The target is the tRNA threonylcarbamoyladenosine biosynthesis protein TsaE from a Myxococcales bacterium.

Target sequence: MQIDLPDLAATHALGAELAAAVSTGTVIGLDGDLGAGKTELVRGFVRFLSAEAGAEVASPTFALVHEYDCQPRVRHADLYRVEVAEELEAIGADDLFDPRDGVSLIEWSQRFESLLPVDAWRVWIHREGDRRWAEVTKPASQTGHSVR

Starting minibinder sequence: NPKEKIKEIKEIADNAKAFFRKLLRNGADEETLKEADEFLDRLEAAIREALREANEDEEDEEDREKLEDYLEYVEILRALYELLVERLKKREQ

Co-folded model of the target and the binder:
């Protein structure tokens, strides 16, 4: 599904829509160039879940993973600086790719695509001149009724 | 009383969040989007009234900051509302 992102509000709205749609245990891969809006999408996501927690959203580049105390709990990772899979194990990557009672939002997820669960949501933010849009790939519904 | 208003705002915001989750799950239509708009108008009005009162009392700095967080929250919900309105317009074409 392709979604136009004409301004920052649209990027925040996409984040909020994803937050409303997903269930616990979900992994969302966020990809696109630097400055595409991945962290702003996370801000919209977290703000939808909690007005207070959304104020704390920032890129986790140096810390690798931020956790936001909202319902469900959100783990926010940026894999841009990760060079080998062993680095992910050191930071508890098992929890990142299998969040159980939470949700994981993973920036630069394509760098370690084989670690993403098969049912991960995939979001790619594209930019061409002044134009910006997202491609959203939902996992196929086996039941036809729900995101759990 | 700012604390009582903040409690009311939180309850309205929780109801709005639940409403948007249900709206997305079941599909948006004109009537449910009108209800969403009414929730957002009520929530924004309550926040702005509480913020006006907090601005008159300098000892309510923590409450003022929380109310400003809720204004940004309303902005997120309105952006989501506009996205859903635009989708409905495309489906009717």
């Amino acid at each position: 599904m392709q979604i136009d992102l004409p301004d920052l509000a649209a990027t925040h709205a996409l984040g909020a829509e994803l937050a409303a749609a997903v269930s616990t245990g979900t992994v969302i891969g966020l990809d696109g160039d630097l400055g595409a809006g991945k962290t702003e999408l996370v801000r919209g996501f977290v703000r939808f879940l909690s007005a207070e927690a959304g104020a704390e959203v920032a890129s986790p580049t140096f810390a690798l993973v931020h956790e936001y105390d909202c319902q469900p709990r959100v783990r926010h990772a940026d894999l841009y600086r990760v060079e080998v899979a062993e680095e992910l194990e050191a930071i508890g990557a098992d929890d990142l790719f299998d969040p159980r009672d939470g949700v994981s939002l993973i920036e630069w997820s394509q760098r370690f695509e084989s670690l993403l669960p098969v049912d991960a949501w995939r979001v790619w933010i594209h930019r061409e001149g002044d134009r910006r849009w997202a491609e959203v790939t939902k996992p196929a519904s086996q039941t036809g009724h729900s995101v759990r | 009383n700012p604390k009582e208003k903040i409690k009311e705002i939180k309850e309205i915001a929780d109801n709005a969040k639940a409403f948007f989750r249900k709206l997305l799950r079941n599909g948006a239509d004109e009537e449910t989007l009108k209800e969403a708009d009414e929730f957002l108008d009520r929530l924004e009005a309550a926040i702005r009234e509480a913020l006006r009162e907090a601005n008159e009392d300098e000892e309510d700095e923590e409450d003022r900051e929380k109310l400003e967080d809720y204004l940004e929250y309303v902005e997120i919900l309105r952006a989501l509302y506009e996205l859903l309105v635009e989708r409905l317009k495309k489906r009717e074409q």

All structures and outcomes here are computed predictions; nothing has been measured at the bench.

## Variant 1: K17A/E72K

Is the K17A/E72K variant predicted to hold the target more tightly than the starting binder, our first reference?

Result: Seemingly not; its grip loosens sharply. In the reference, binder Lys17 rests against target Phe48 and hydrogen-bonds to the Leu49 backbone, while binder Glu72 forms a salt bridge with target Arg47. The variant has no reliable pose. Alanine cannot make that hydrogen bond and lysine may repel arginine, so either change could be responsible.

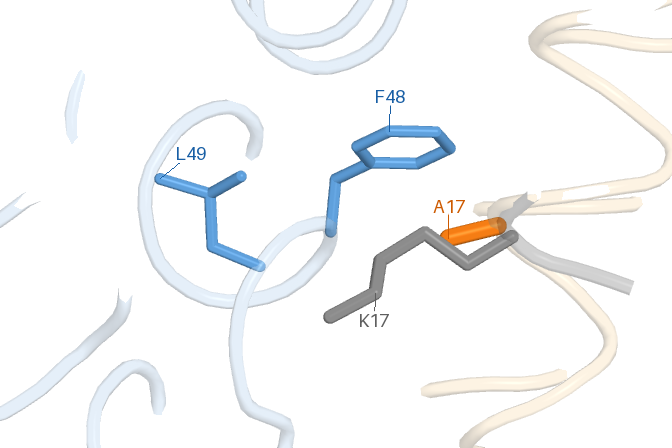
K17A beside target Phe48 and Leu49, with the old side chain gray, the new one orange and target residues blue. Here and below, any dashes link polar atoms that lie close in one sampled model; the text follows the consensus of the predictions, so the two can differ.

## Variant 2: E72W/L83M

Is predicted binding preserved in the E72W/L83M variant?

Result: No, it's reduced. Binder Trp72 still touches target Arg47, without the salt bridge. Binder Met83 settles against target Ala13 and Glu17, which leucine only grazed. Extra contact evidently does not guarantee improvement.

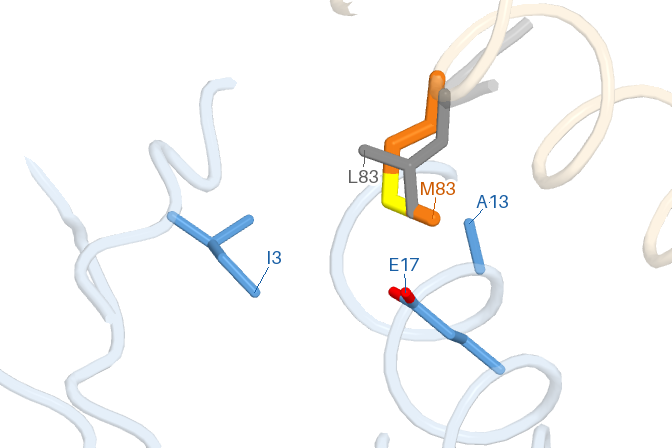
L83M near target Ile3, Ala13 and Glu17.

## Variant 3: K17M/E72A

Up, down, or flat: where does modelled binding go after K17M/E72A?

Result: Far down. No dependable pose emerges, so there are no new contacts to read. Methionine offers much of lysine's length without its charged tip, which may matter at binder position 17, though the two changes cannot be separated.

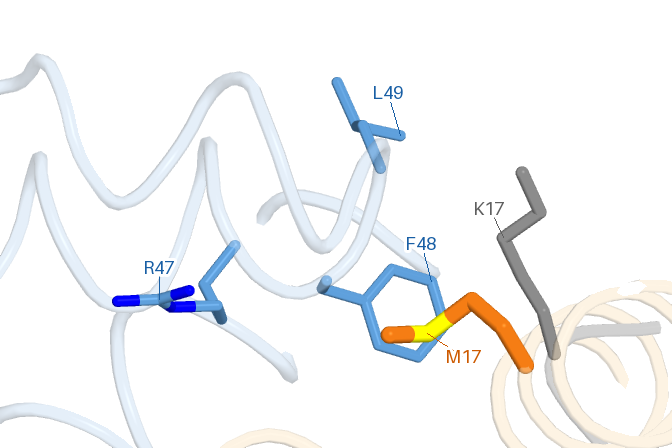
K17M overlaid on the reference pose, near target Arg47, Phe48 and Leu49.

## Variant 4: Y70T/Y73F

Does Y70T/Y73F bring stronger predicted binding than the reference?

Result: No, binding weakens. Both tyrosines, on the binder's third helix, lean on target Ala51, and Tyr73 also meets target Arg47 and Phe48. Thr70 hardly reaches Ala51, Phe73 keeps only Phe48, and binder Phe20 loses its Phe48 contact. Shortening position 70 may loosen this whole patch.

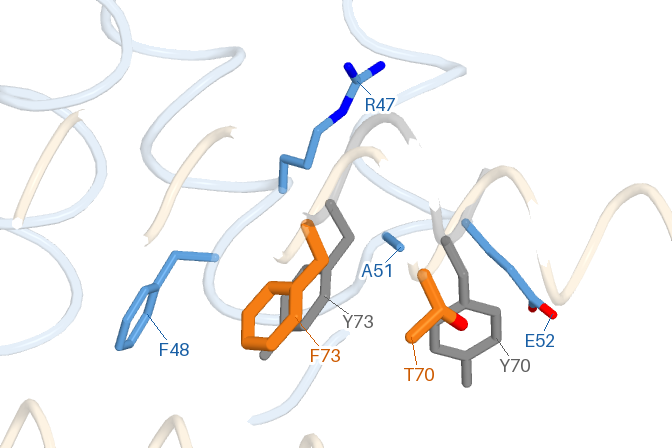
Y70T/Y73F with target Arg47, Phe48, Ala51 and Glu52.

## Variant 5: E72Y/I76Y

Is the E72Y/I76Y variant expected to outperform the reference in binding?

Result: No; it underperforms by a wide margin. Binder Ile76 normally sits against target His12 and Arg47. Tyr76 instead meets target Gly44, Arg47 and Phe48, hydrogen-bonding to the Gly44 backbone. On the binder, Tyr72 finds no lasting partner, Leu77 and Ala79 lose contacts, and Leu24 and Arg25 gain some. The rings may be too bulky for the third helix to sit snugly.

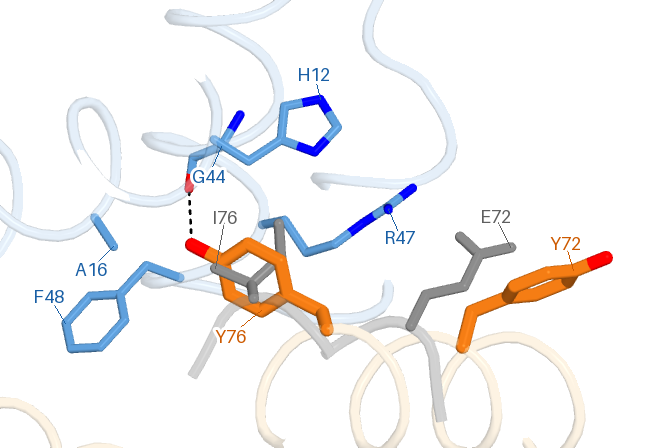
E72Y/I76Y with target His12, Gly44, Arg47 and Phe48.

## Variant 6: K17E/K66E

Does the K17E/K66E variant have a tighter predicted hold on the target?

Result: Seemingly not; its grip is far looser. It cannot be placed on the target with confidence. Glutamate cannot donate binder Lys17's hydrogen bond to the target backbone, and binder Glu66 may repel target Glu52, which Lys66 only brushed.

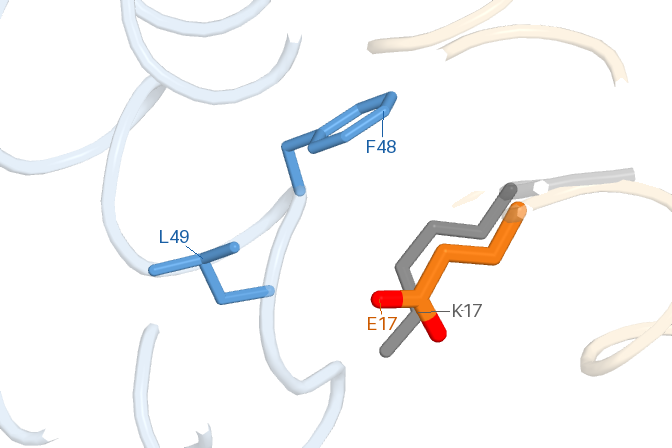
K17E superimposed on the reference pose, beside target Phe48 and Leu49.

## Variant 7: R21A/R87K

Is computed binding preserved with R21A/R87K?

Result: No, it's reduced. Binder Arg21, on the first helix, hydrogen-bonds to the backbone of target Ala19 and lies across Ala20 and Phe48. Alanine gives up nearly all of that. Binder Lys87 keeps the salt bridge to target Glu17, which binder Leu83 now also contacts, so position 21 looks the likelier cause.

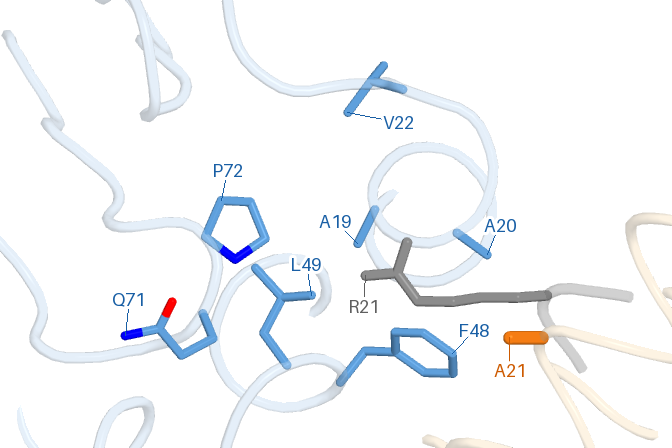
R21A among target residues including Ala19, Ala20 and Phe48.

## Variant 8: L83F/R87M

Up, down, or flat: predicted binding after L83F/R87M?

Result: Down, steeply. The variant yields no trustworthy pose. Methionine cannot replace binder Arg87's salt bridge with target Glu17, and phenylalanine adds bulk where binder Leu83 merely skimmed the target. Either could contribute.

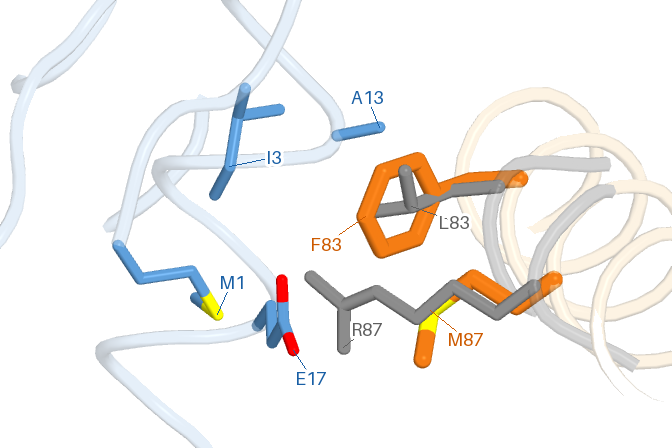
L83F/R87M near target Met1, Ile3, Ala13 and Glu17.

## Variant 9: D69I/A79I

Does D69I/A79I strengthen modelled binding?

Result: No, binding weakens. Binder position 69 trades a backbone hydrogen bond with target Arg47 for contact with Ala51 and Ala55. Binder Ile79 meets target Ala9 and Ala13, just as alanine did. Binder Glu72 stops pressing on Arg47, while binder Tyr73 gains a hydrogen bond to target Phe48's backbone. These mixed shifts offer no clear explanation.

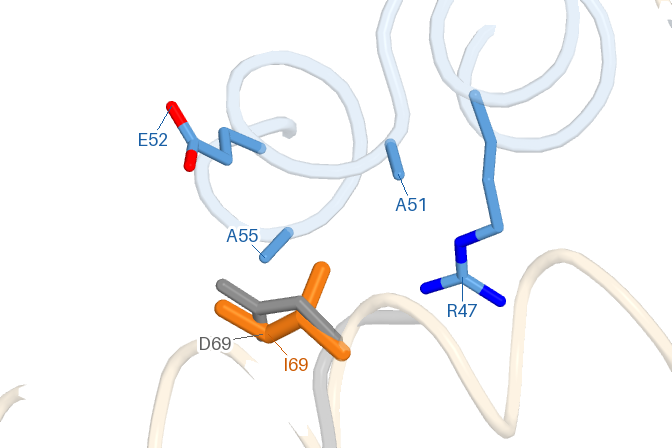
D69I with target Arg47, Ala51, Glu52 and Ala55.

## Variant 10: A79I/L80W

Is it fair to say that A79I/L80W outperforms the reference in predicted binding?

Result: No; it falls far short. Binder Leu80 sits against target Ala16 and Glu17, whereas Trp80 stretches from Ala13 and Ala16 to Gly44, Arg47 and Phe48. The pose moves, binder Ile79 has no stable contact, and binder Arg21 and Tyr73 gain backbone hydrogen bonds but leave Phe48. Tryptophan may be acting as a wedge.

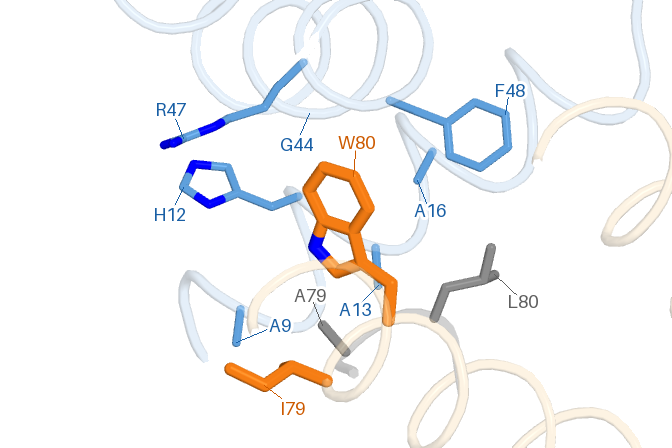
A79I/L80W with target residues including Ala9, Ala13, Ala16 and Phe48.

## Variant 11: Y70M/I76V

Is the Y70M/I76V variant expected to hold on more tightly?

Result: Seemingly not; its grip loosens greatly. Binder Met70 loses tyrosine's contact with target Ala51, while binder Val76 still reaches target His12 and Arg47. A new salt bridge from binder Lys10 to target Glu52 does not compensate. As in variant 4, losing Tyr70 is a plausible cause, though the smaller valine may contribute.

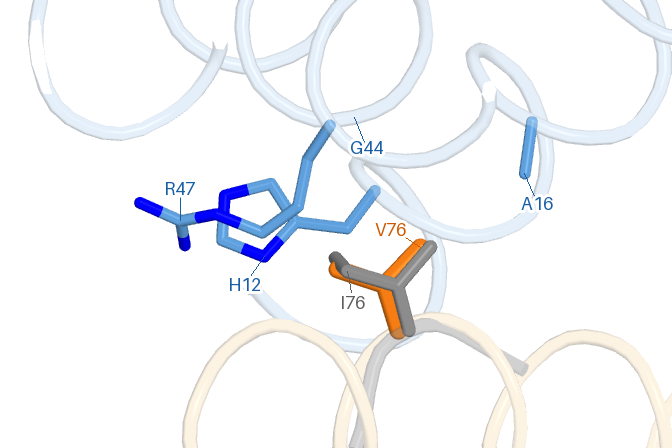
I76V beside target His12, Ala16, Gly44 and Arg47.

## Variant 12: D69N/E72A

Is predicted binding preserved in the D69N/E72A variant?

Result: Preserved and improved, making this the new reference. Binder Asn69 lies against target Ala51 and Glu52, replacing the backbone hydrogen bond to target Arg47. Binder Ala72 still touches Arg47, and binder Phe20 slips off target Phe48. The Glu72 salt bridge is thus dispensable here. Removing negative charge near Glu52 may help, but neither change is tested alone.

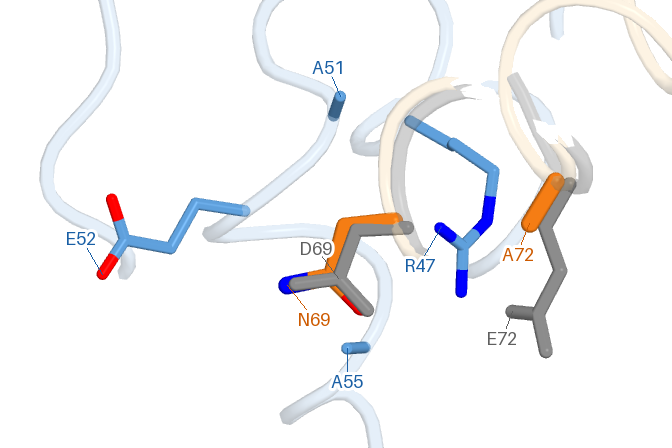
D69N/E72A with target Arg47, Ala51, Glu52 and Ala55.

## Variant 13: R21Y/I76H

Up, down, or flat: computed binding after R21Y/I76H?

Result: Down by a lot. Binder Tyr21 keeps arginine's contacts with target Ala20 and Phe48. Binder His76 retains target His12 and Arg47, adding Phe48 and a hydrogen bond to the Gly44 backbone. The binder's first helix gains contacts while its Asn69, Ala72 and Ala79 each lose one. As with Tyr76, a ring here may unseat the third helix.

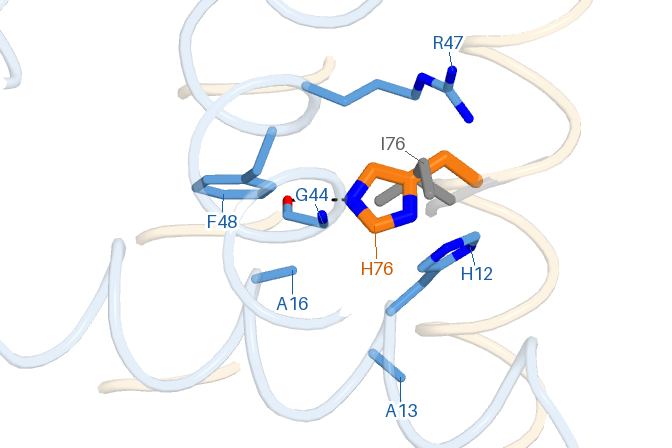
I76H among target residues including His12, Gly44, Arg47 and Phe48.

## Variant 14: K17M/A72G

Does K17M/A72G bring stronger predicted binding than the reference?

Result: No, binding weakens drastically. Binder Met17 touches target Phe48 and Leu49 but lacks lysine's hydrogen bond, and binder Gly72 scarcely meets target Arg47. Glycine also tends to destabilize helices, so both changes could hurt.

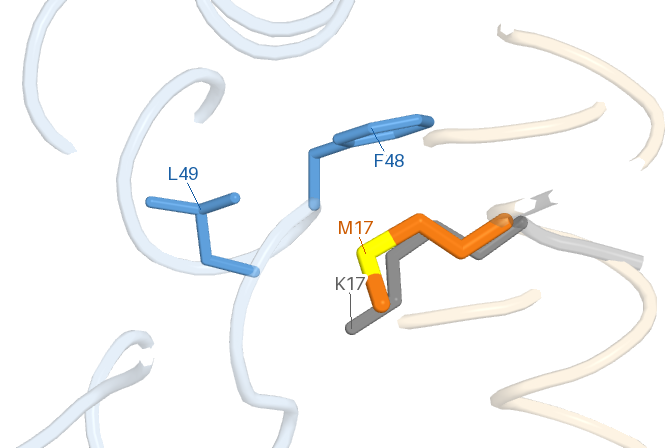
K17M beside target Phe48 and Leu49.

## Variant 15: N69D/L83Y

Does the N69D/L83Y variant outperform the reference in modelled binding?

Result: No; it underperforms. Binder Asp69 keeps asparagine's contacts with target Ala51 and Glu52, but now places like charges together. Binder position 83 moves from target Ala13 to hydrogen-bond with Glu17, and binder Ala79 also loses Ala13. Repulsion, bulk or both may outweigh the new bond.

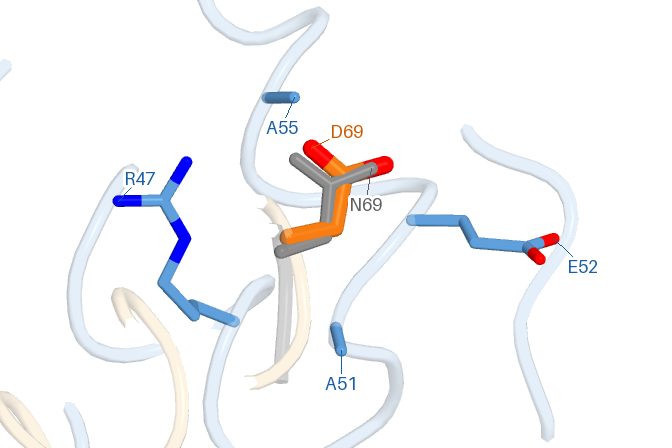
N69D near target Arg47, Ala51, Glu52 and Ala55.

## Variant 16: Y73F/L83A

Is the Y73F/L83A variant predicted to hold the target more tightly?

Result: Seemingly yes, and it becomes the reference. Binder Phe73 keeps all of tyrosine's contacts with target Arg47, Phe48 and Ala51, while binder Ala83 only grazes target Ala13, where leucine rested. The contacts do not explain the gain. Phe73 is tolerated here, however, which casts more suspicion on Y70T in variant 4.

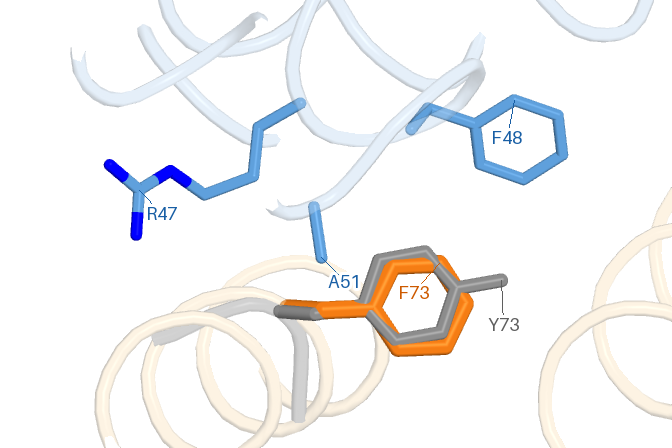
Y73F with target Arg47, Phe48 and Ala51.

## The final design

The best design is variant 16, which carries D69N/E72A/Y73F/L83A and is predicted to bind far better than the start, with a confidently modelled interface.

Final sequence: NPKEKIKEIKEIADNAKAFFRKLLRNGADEETLKEADEFLDRLEAAIREALREANEDEEDEEDREKLENYLAFVEILRALYEALVERLKKREQ

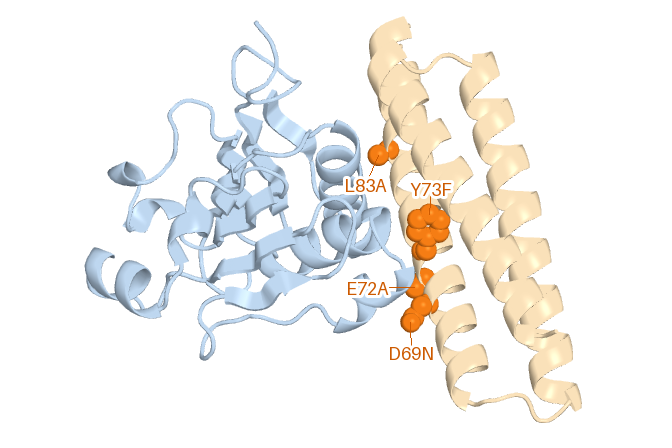
The final complex, with the target pale blue, the binder pale orange and side chains that differ from the start as orange spheres.

## What this target wants

The predictions favor a binder that surrounds target Phe48, here with Lys17, Phe20, Arg21, Phe73 and Leu77. They also favor two polar anchors: binder Lys17 on the backbone of target Leu49, and binder Arg87 paired with target Glu17. Every variant replacing Lys17 fares far worse, though changes always come in pairs, so single-position preferences remain inferences.

Along the binder's third helix, the favored pattern is neutral Asn69 beside target Glu52, aromatic rings at 70 and 73 over target Ala51, aliphatic Ile76 and Leu80, and alanines at 72, 79 and 83. The predictions discourage rings at 76 and 80, bulk at those alanine positions, glycine at 72 and negative charge near Glu52. A close fit appears to matter more than an extra hydrogen bond or salt bridge.